# Substitutions in a nanobody against ribosomal silencing factor RsfS

Target, RsfS from Actinomycetota: MPATKKAIEVANIAAAAAAEKLAENIIALDVTEPMPLTDVFLLASGRNERQVAAIADEIELKLHEAGIKYLRREGKETGRWILLDFGDVICHVMHEEDRMYYSLERLWKDCPVVKLDAVPTA

Starting nanobody, numbered sequentially: DVQLVESGGGLVQAGGSLRLSCAASGFTFDKGYTYWGRQAPGKGREWVSGIISPGNLTAYASSVKGRFTISRDNAKNTLYLQMNNLKPEDTALYYCARNVRSRSSGEAYDYWGQGTQVTVSS

Co-folded model of the target and the binder:
């Protein structure tokens, strides 16, 4: 089943927040086929650990203002890959070098890309 | 040197269970994406299940959802695949794999083990 309208709405808020902090390579993937509990991965990159944290903090803030709290936040020890779990949407905020190295979107290349209002199409 | 060594395969009757193990050296499972694939005789490789860290995020092929569970033990640096309710079509060589990209060239690298045979009789 494809990602729900609610999950896409959450992803759009998160993408707008990431864009506000000048995140790069903001992409959302519909992962409903391979993932049992998740509809959307939102991926965003920062140039350094400080920007990665700022992007993650803004996503958290904007979704909280919309009444959506994260279930967990992981990855603080290095600040290079922060995960925010909102249930059916998971945000991966990564240092750009790690984004390339781990390349999550390549590993799920067959998953549909979700169109995001805040991000121009490639 | 990256090495992946699978074990736990064998012959099992339909409806039975097996637990596969993948011991890793030369890297740790604590970050990134690792997965199980399988190859049946005369067929191409099929992705089965993957796990992403941080977040312990699991994904499954539709053919195995609800029957297989991927997990990892970071202390033992070991990846597992619990396979329940096995069917004859699950018969294959099962391998674990790690895919990353070169930080310098951007080229993908696939590491995988020799595999462990699973045979499911009717």
């Amino acid at each position: 089943m494809p990602a729900t309208k609610k999950a896409i709405e959450v992803a759009n808020i998160a993408a707008a927040a990431a864009a506000e902090k000048l995140a790069e390579n903001i992409i959302a993937l519909d992962v409903t086929e391979p993932m049992p509990l998740t509809d959307v991965f939102l991926l965003a990159s920062g140039r350094n650990e400080r920007q990665v944290a700022a992007i993650a903090d803004e996503i958290e803030l904007k979704l909280h203002e919309a009444g959506i709290k994260y279930l967990r936040r992981e990855g603080k020890e290095t600040g290079r890959w922060i995960l925010l779990d909102f249930g059916d949407v998971i945000c991966h905020v990564m240092h750009e070098e790690d984004r390339m190295y781990y390349s999550l979107e390549r590993l799920w290349k067959d998953c549909p890309v979700v169109k995001l209002d805040a991000v121009p199409t490639a | 040197d990256v090495q992946l060594v699978e074990s736990g395969g064998g012959l099992v009757q339909a409806g039975g269970s097996l637990r596969l193990s993948c011991a890793a050296s030369g890297f740790t499972f604590d970050k990134g994406y690792t997965y199980w694939g399988r190859q049946a005789p005369g067929k191409g490789r099929e992705w089965v299940s993957g796990i992403i860290s941080p977040g312990n995020l699991t994904a499954y092929a539709s053919s195995v959802k609800g029957r297989f569970t991927i997990s990892r033990d970071n202390a033992k640096n070991t990846l597992y695949l619990q396979m329940n309710n096995l069917k004859p079509e699950d018969t294959a060589l099962y391998y674990c794999a790690r895919n990353v990209r070169s930080r310098s060239s951007g080229e993908a690298y696939d590491y995988w083990g020799q595999g462990t045979q699973v045979t499911v009789s009717s």

All structures and binding effects described here are computed rather than measured.

## CDR loops around target W81 and L107

For N99Y, the model expects binding to fall. Binder N99, in CDR3, rests against target L107. The tyrosine variant cannot be placed reliably on the target, so its contacts offer no explanation, and the starting design remains the running best.

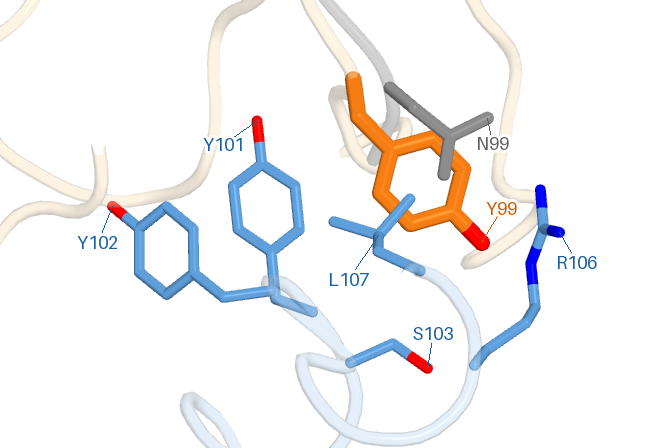
N99Y laid onto the earlier pose, with the old side chain gray, the new one orange and target residues, including S103 and L107, blue. Dashes in these pictures mark polar contacts in a single prediction; the text follows the consensus of the predictions, so the two can differ.

Once S53K+G55N is introduced, the predicted interaction weakens sharply. In CDR2, binder S53 grazes target W81, while the G55 backbone hydrogen-bonds to target R72 and E74. The variant has no dependable pose. Larger side chains may crowd this close backbone approach, although neither substitution is tested alone.

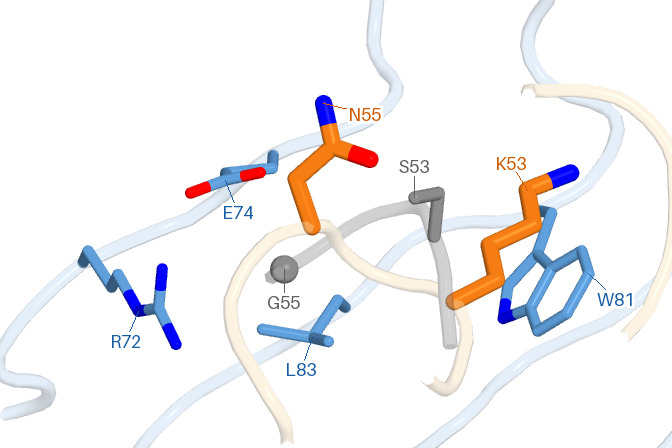
S53K+G55N laid onto the earlier pose beside target R72, E74, W81 and L83.

In short, the prediction for G32V+V100T is much worse. Binder G32, in CDR1, lightly touches target W81 and Y102, and binder V100, in CDR3, lies against target Y101. No trustworthy complex emerges, leaving open whether added bulk in CDR1 or added polarity in CDR3 is responsible.

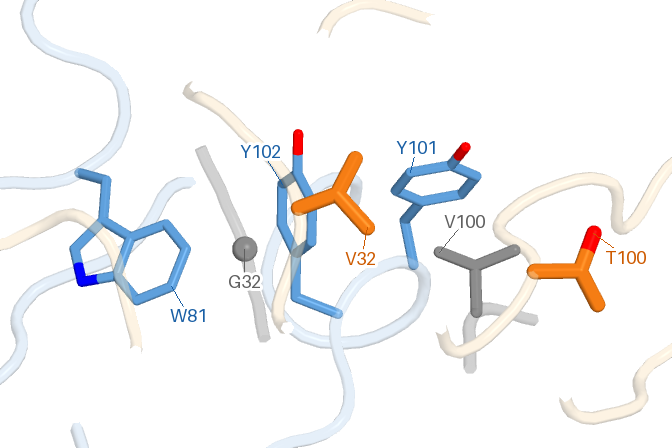
G32V+V100T laid onto the earlier pose beside target W81, Y101 and Y102.

The P54G+D110E variant is dropped, with far poorer predicted binding. Binder P54, in CDR2, sits against target W81, whereas binder D110, in CDR3, only brushes target R106. The new pose is uncertain, but replacing proline with glycine plausibly costs both a nonpolar contact and loop rigidity.

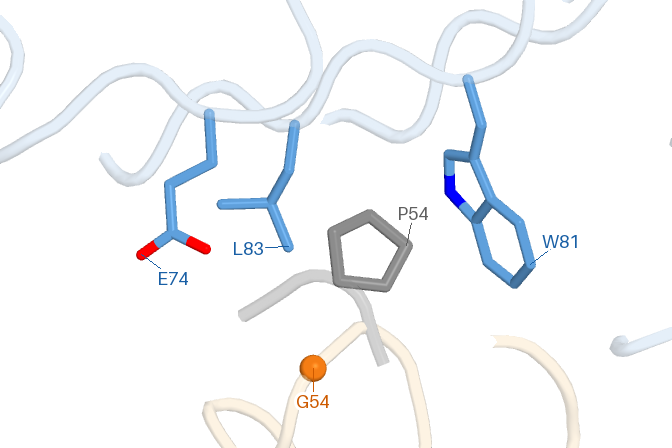
P54G laid onto the earlier pose beside target E74, W81 and L83.

## CDR3 along target E97 to R106

The Y33I+T58E+R101T variant is predicted to engage the target more strongly than the running best, and all three substitutions are carried forward. In CDR1, binder Y33 packs against target L107 and W108, while I33 meets target L104 and L107. Binder position 58, in CDR2, skims target P34 to P36 with either side chain.

In CDR3, binder R101 holds a positive charge near target R106. T101 hydrogen-bonds to that arginine and to the backbone of target M100, giving up a bond to target S103 but keeping the backbone pairing with target Y101. The salt bridge to target D98 passes from binder R103 to K31. Relief of charge repulsion may contribute to the gain, though its share is not isolated.

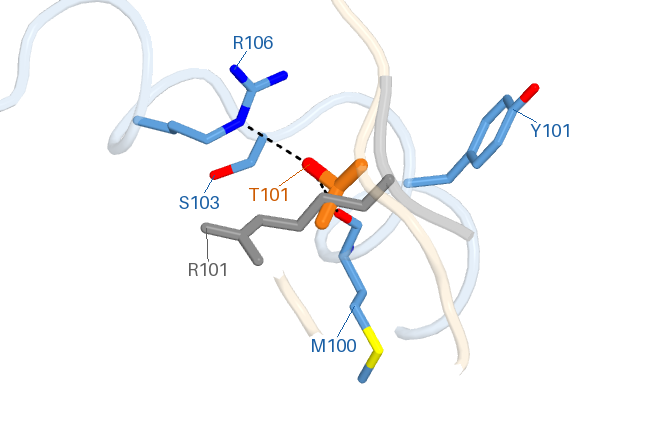
R101T with target M100, Y101, S103 and R106.

For Y35V+V100Q+R103L, binding is expected to decline. Binder Q100 adds a hydrogen bond to target Y101 but lacks valine's contact with target Y102 and its backbone bond to target R106. Binder L103 loses arginine's contacts with target E97 and Y101, and V35, in CDR1, loses a faint contact with target L107. Binder N99 and D110 also release target R106, suggesting a general loosening of CDR3.

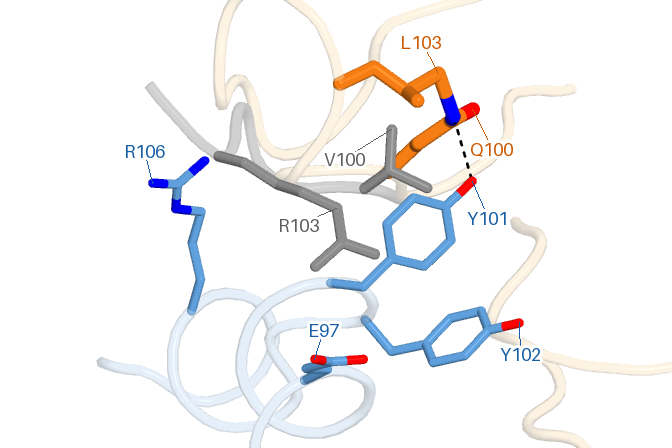
V100Q+R103L with target E97, Y101, Y102 and R106.

## CDR2 and the hydrophobic patch

With G55V+L57I+V100G in place, the modelled interaction weakens greatly. In the running best, CDR2 residue L57 nestles against target F41, L83 and I90, binder G55 bonds to target R72 and E74, and binder V100 contacts target Y101, Y102 and R106. The variant yields no reliable pose. Branching close to the backbone at binder positions 55 and 57 may fit poorly against the target's strands.

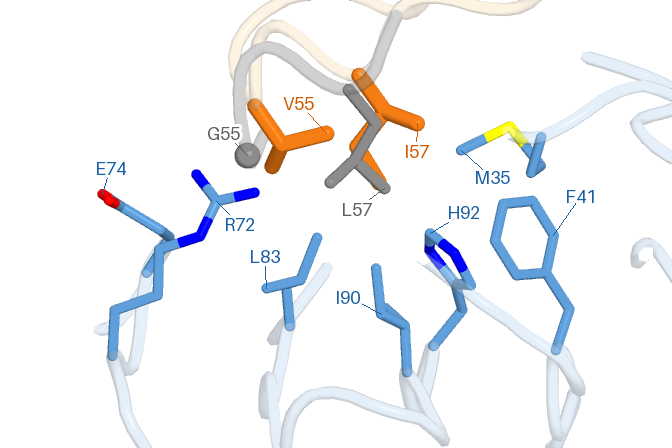
G55V+L57I with target F41, R72, E74, L83 and I90.

The computed verdict on I33M+L57K+R103G is far worse. Beforehand, binder I33 contacts target L104 and L107, binder L57 covers the hydrophobic patch, and binder R103 reaches target E97 and Y101. The new contacts cannot be assigned with confidence. Burying a charged lysine against target F41, L83 and I90 is one likely cost.

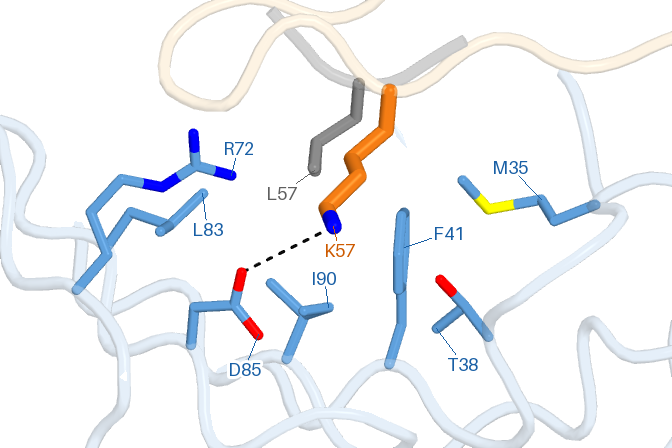
L57K with target F41, R72, L83, D85 and I90.

## CDR1 and CDR3 around target Y102

The K31Y+N99Y variant is kept as the running best, with better predicted binding. In CDR1, binder Y31 retains lysine's packing against target W81 and Y102, replaces the salt bridge to target D98 with a hydrogen bond, and removes a positive charge near target R80. Binder Y99 keeps asparagine's bond to the backbone of target S103, adds one to that of L107 and packs against both, although several binder contacts with target R106 lapse. Since N99Y alone fares worse in the starting design, either K31Y drives the gain or Y99 depends on its altered surroundings.

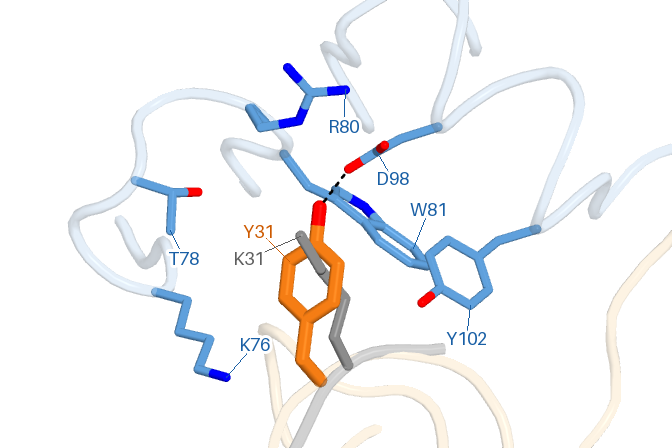
K31Y with target R80, W81, D98 and Y102.

The I33L+V100Y variant is modelled as holding the target less strongly than the running best. Binder I33 touches target W81, Y102, L104 and L107, but leucine reaches only L107, suggesting that shape matters as well as hydrophobicity. Binder Y100 keeps valine's contact with target Y101 but not Y102, and binder Y99 loses its bonds to the target backbone.

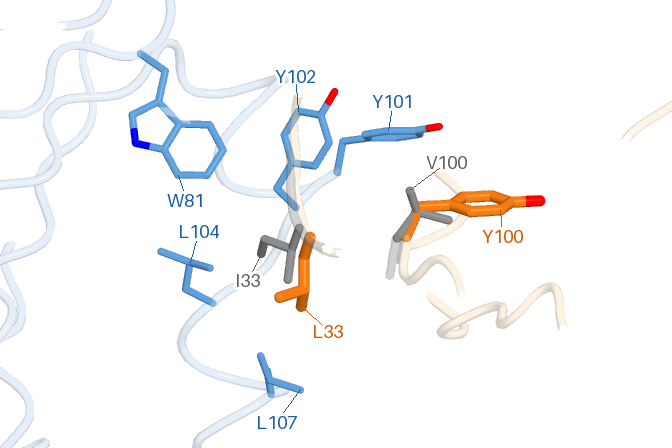
I33L+V100Y with target W81, Y101, Y102, L104 and L107.

For D30E+Y31N+R103H, the model anticipates weaker binding. Binder N31 only skims target T78, W81 and Y102, without tyrosine's packing or its bond to target D98. Binder position 30 makes no lasting contact either way, position 103 shifts from target E97 to Y101, and binder Y99 stops packing against target S103. Loss of the aromatic ring at binder position 31 is the most plausible cause.

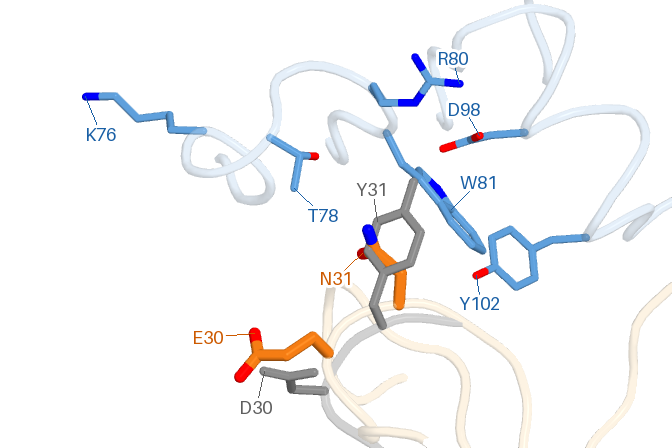
D30E+Y31N with target T78, W81, D98 and Y102.

## The CDR3 backbone and target R106

Once V100G is introduced alone, the predicted interaction strengthens, and the substitution is carried forward. Binder G100 gives up valine's packing against target Y101 and Y102 but regains the backbone hydrogen bond to target R106. Neighbouring binder Y99 now lies against target Y102 and R106 and hydrogen-bonds to the latter, while binder I33 loses target L104. Removing the side chain appears to let CDR3 settle closer. This also points to the CDR2 substitutions as the problem in G55V+L57I+V100G, although the background differs.

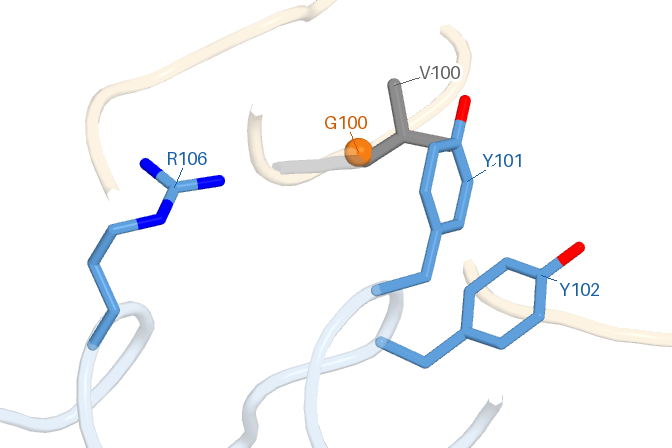
V100G with target Y101, Y102 and R106.

In a word, the prediction for Y99L+G100L is worse. Binder L99 still touches target R106 and L107 but lacks tyrosine's hydrogen bonds and its packing against target Y102 and S103. Binder L100 keeps the backbone bond to target R106 and adds contact with target Y101 and Y102, apparently too little to compensate. Binder Y31 also loses target D98, and binder I33 exchanges target W81 for L104.

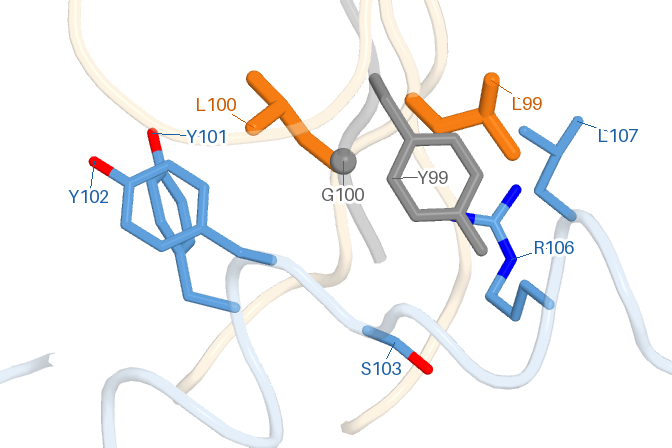
Y99L+G100L with target Y101, Y102, S103, R106 and L107.

The T101R+E107D+A108G variant is discarded, as its computed binding is far weaker. Binder R101 preserves the backbone pairing with target Y101 but loses threonine's packing and hydrogen bond with target R106. Binder Y99 and G100 lose contacts with that arginine too. Binder positions 107 and 108, also in CDR3, at most graze it before or after, so renewed repulsion between the arginines is a reasonable inference.

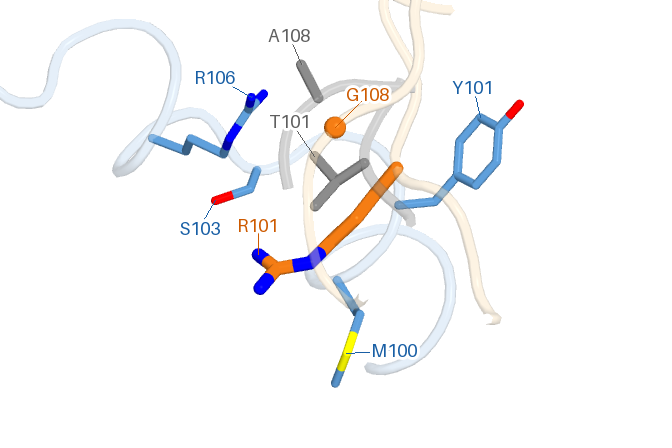
T101R+A108G with target M100, Y101, S103 and R106.

## Loops flanking target W81 and Y101

The Y31R+E58L+S102W variant is expected to engage the target far less strongly than the running best. Binder R31 merely brushes target T78, abandoning tyrosine's contacts with target W81, D98 and Y102, perhaps because target R80 repels it. Binder position 58 stays peripheral. In CDR3, binder W102 reaches target Y101 where serine has no steady contact, but the backbone bonds of binder G100 and T101 to target R106 and Y101 are lost.

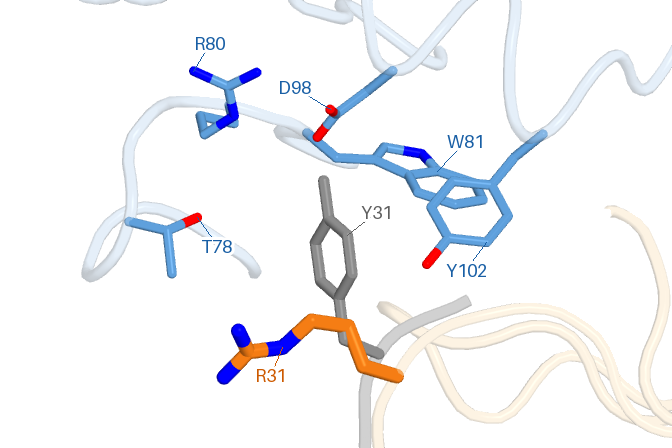
Y31R with target T78, R80, W81, D98 and Y102.

For G55I+G100Y+T101L, the model expects binding to fall steeply. All three original binder residues form backbone hydrogen bonds: G55 with target R72 and E74, G100 with target R106, and T101 with target Y101. No credible pose is available for the variant, but its bulkier side chains may obstruct these close approaches.

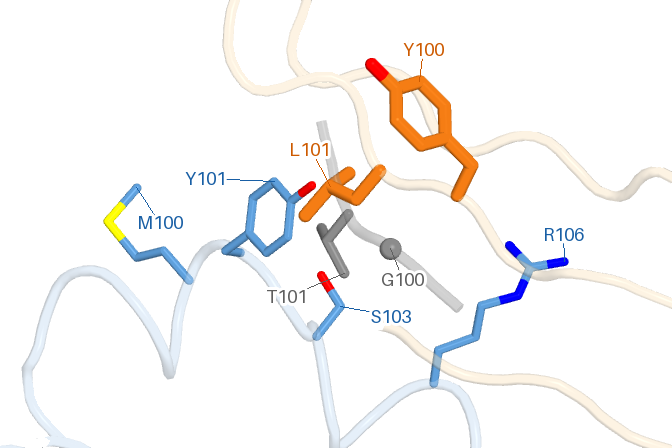
G100Y+T101L with target M100, Y101, S103 and R106.

## The whole interface

The best design overall is K31Y+Y33I+T58E+N99Y+V100G+R101T. It is predicted to bind far better than the starting nanobody, and its interface is modelled with confidence.

Final sequence: DVQLVESGGGLVQAGGSLRLSCAASGFTFDYGITYWGRQAPGKGREWVSGIISPGNLEAYASSVKGRFTISRDNAKNTLYLQMNNLKPEDTALYYCARYGTSRSSGEAYDYWGQGTQVTVSS

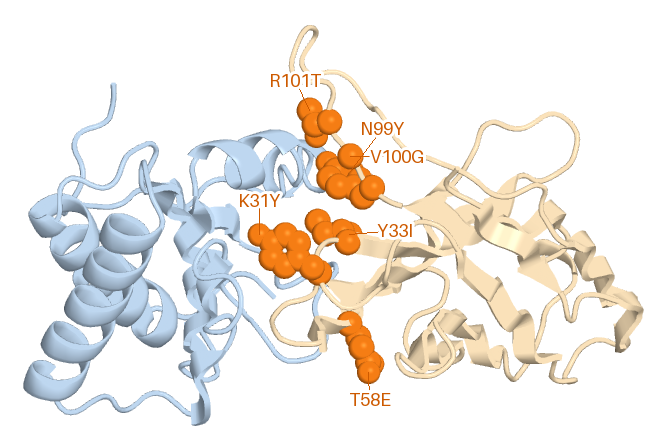
The final complex, with the target pale blue, the binder pale orange and the side chains that differ from the start as orange spheres.

In CDR1, the predictions favor tyrosine at binder position 31, which packs against target W81 and Y102 and bonds to D98, together with isoleucine at binder position 33. In CDR2, they favor keeping P54, G55 and the hydrophobic I52 and L57 against the target's strands. Binder A59 and framework Y60 and K65 hold the target loop from E33 to P36, though no variant tests them.

In CDR3, the favored combination is binder Y99 for packing and hydrogen bonds, G100 for close backbone approach, and the small, polar T101. All three engage target R106, as does a salt bridge from binder D110.

The predictions argue against positive charge at binder positions 31, 57 and 101, added side chains at 55, and bulk at 100. Only V100G shows its predicted benefit in isolation, so the other preferences are inferred from combinations and, as N99Y suggests, may depend on neighbouring residues.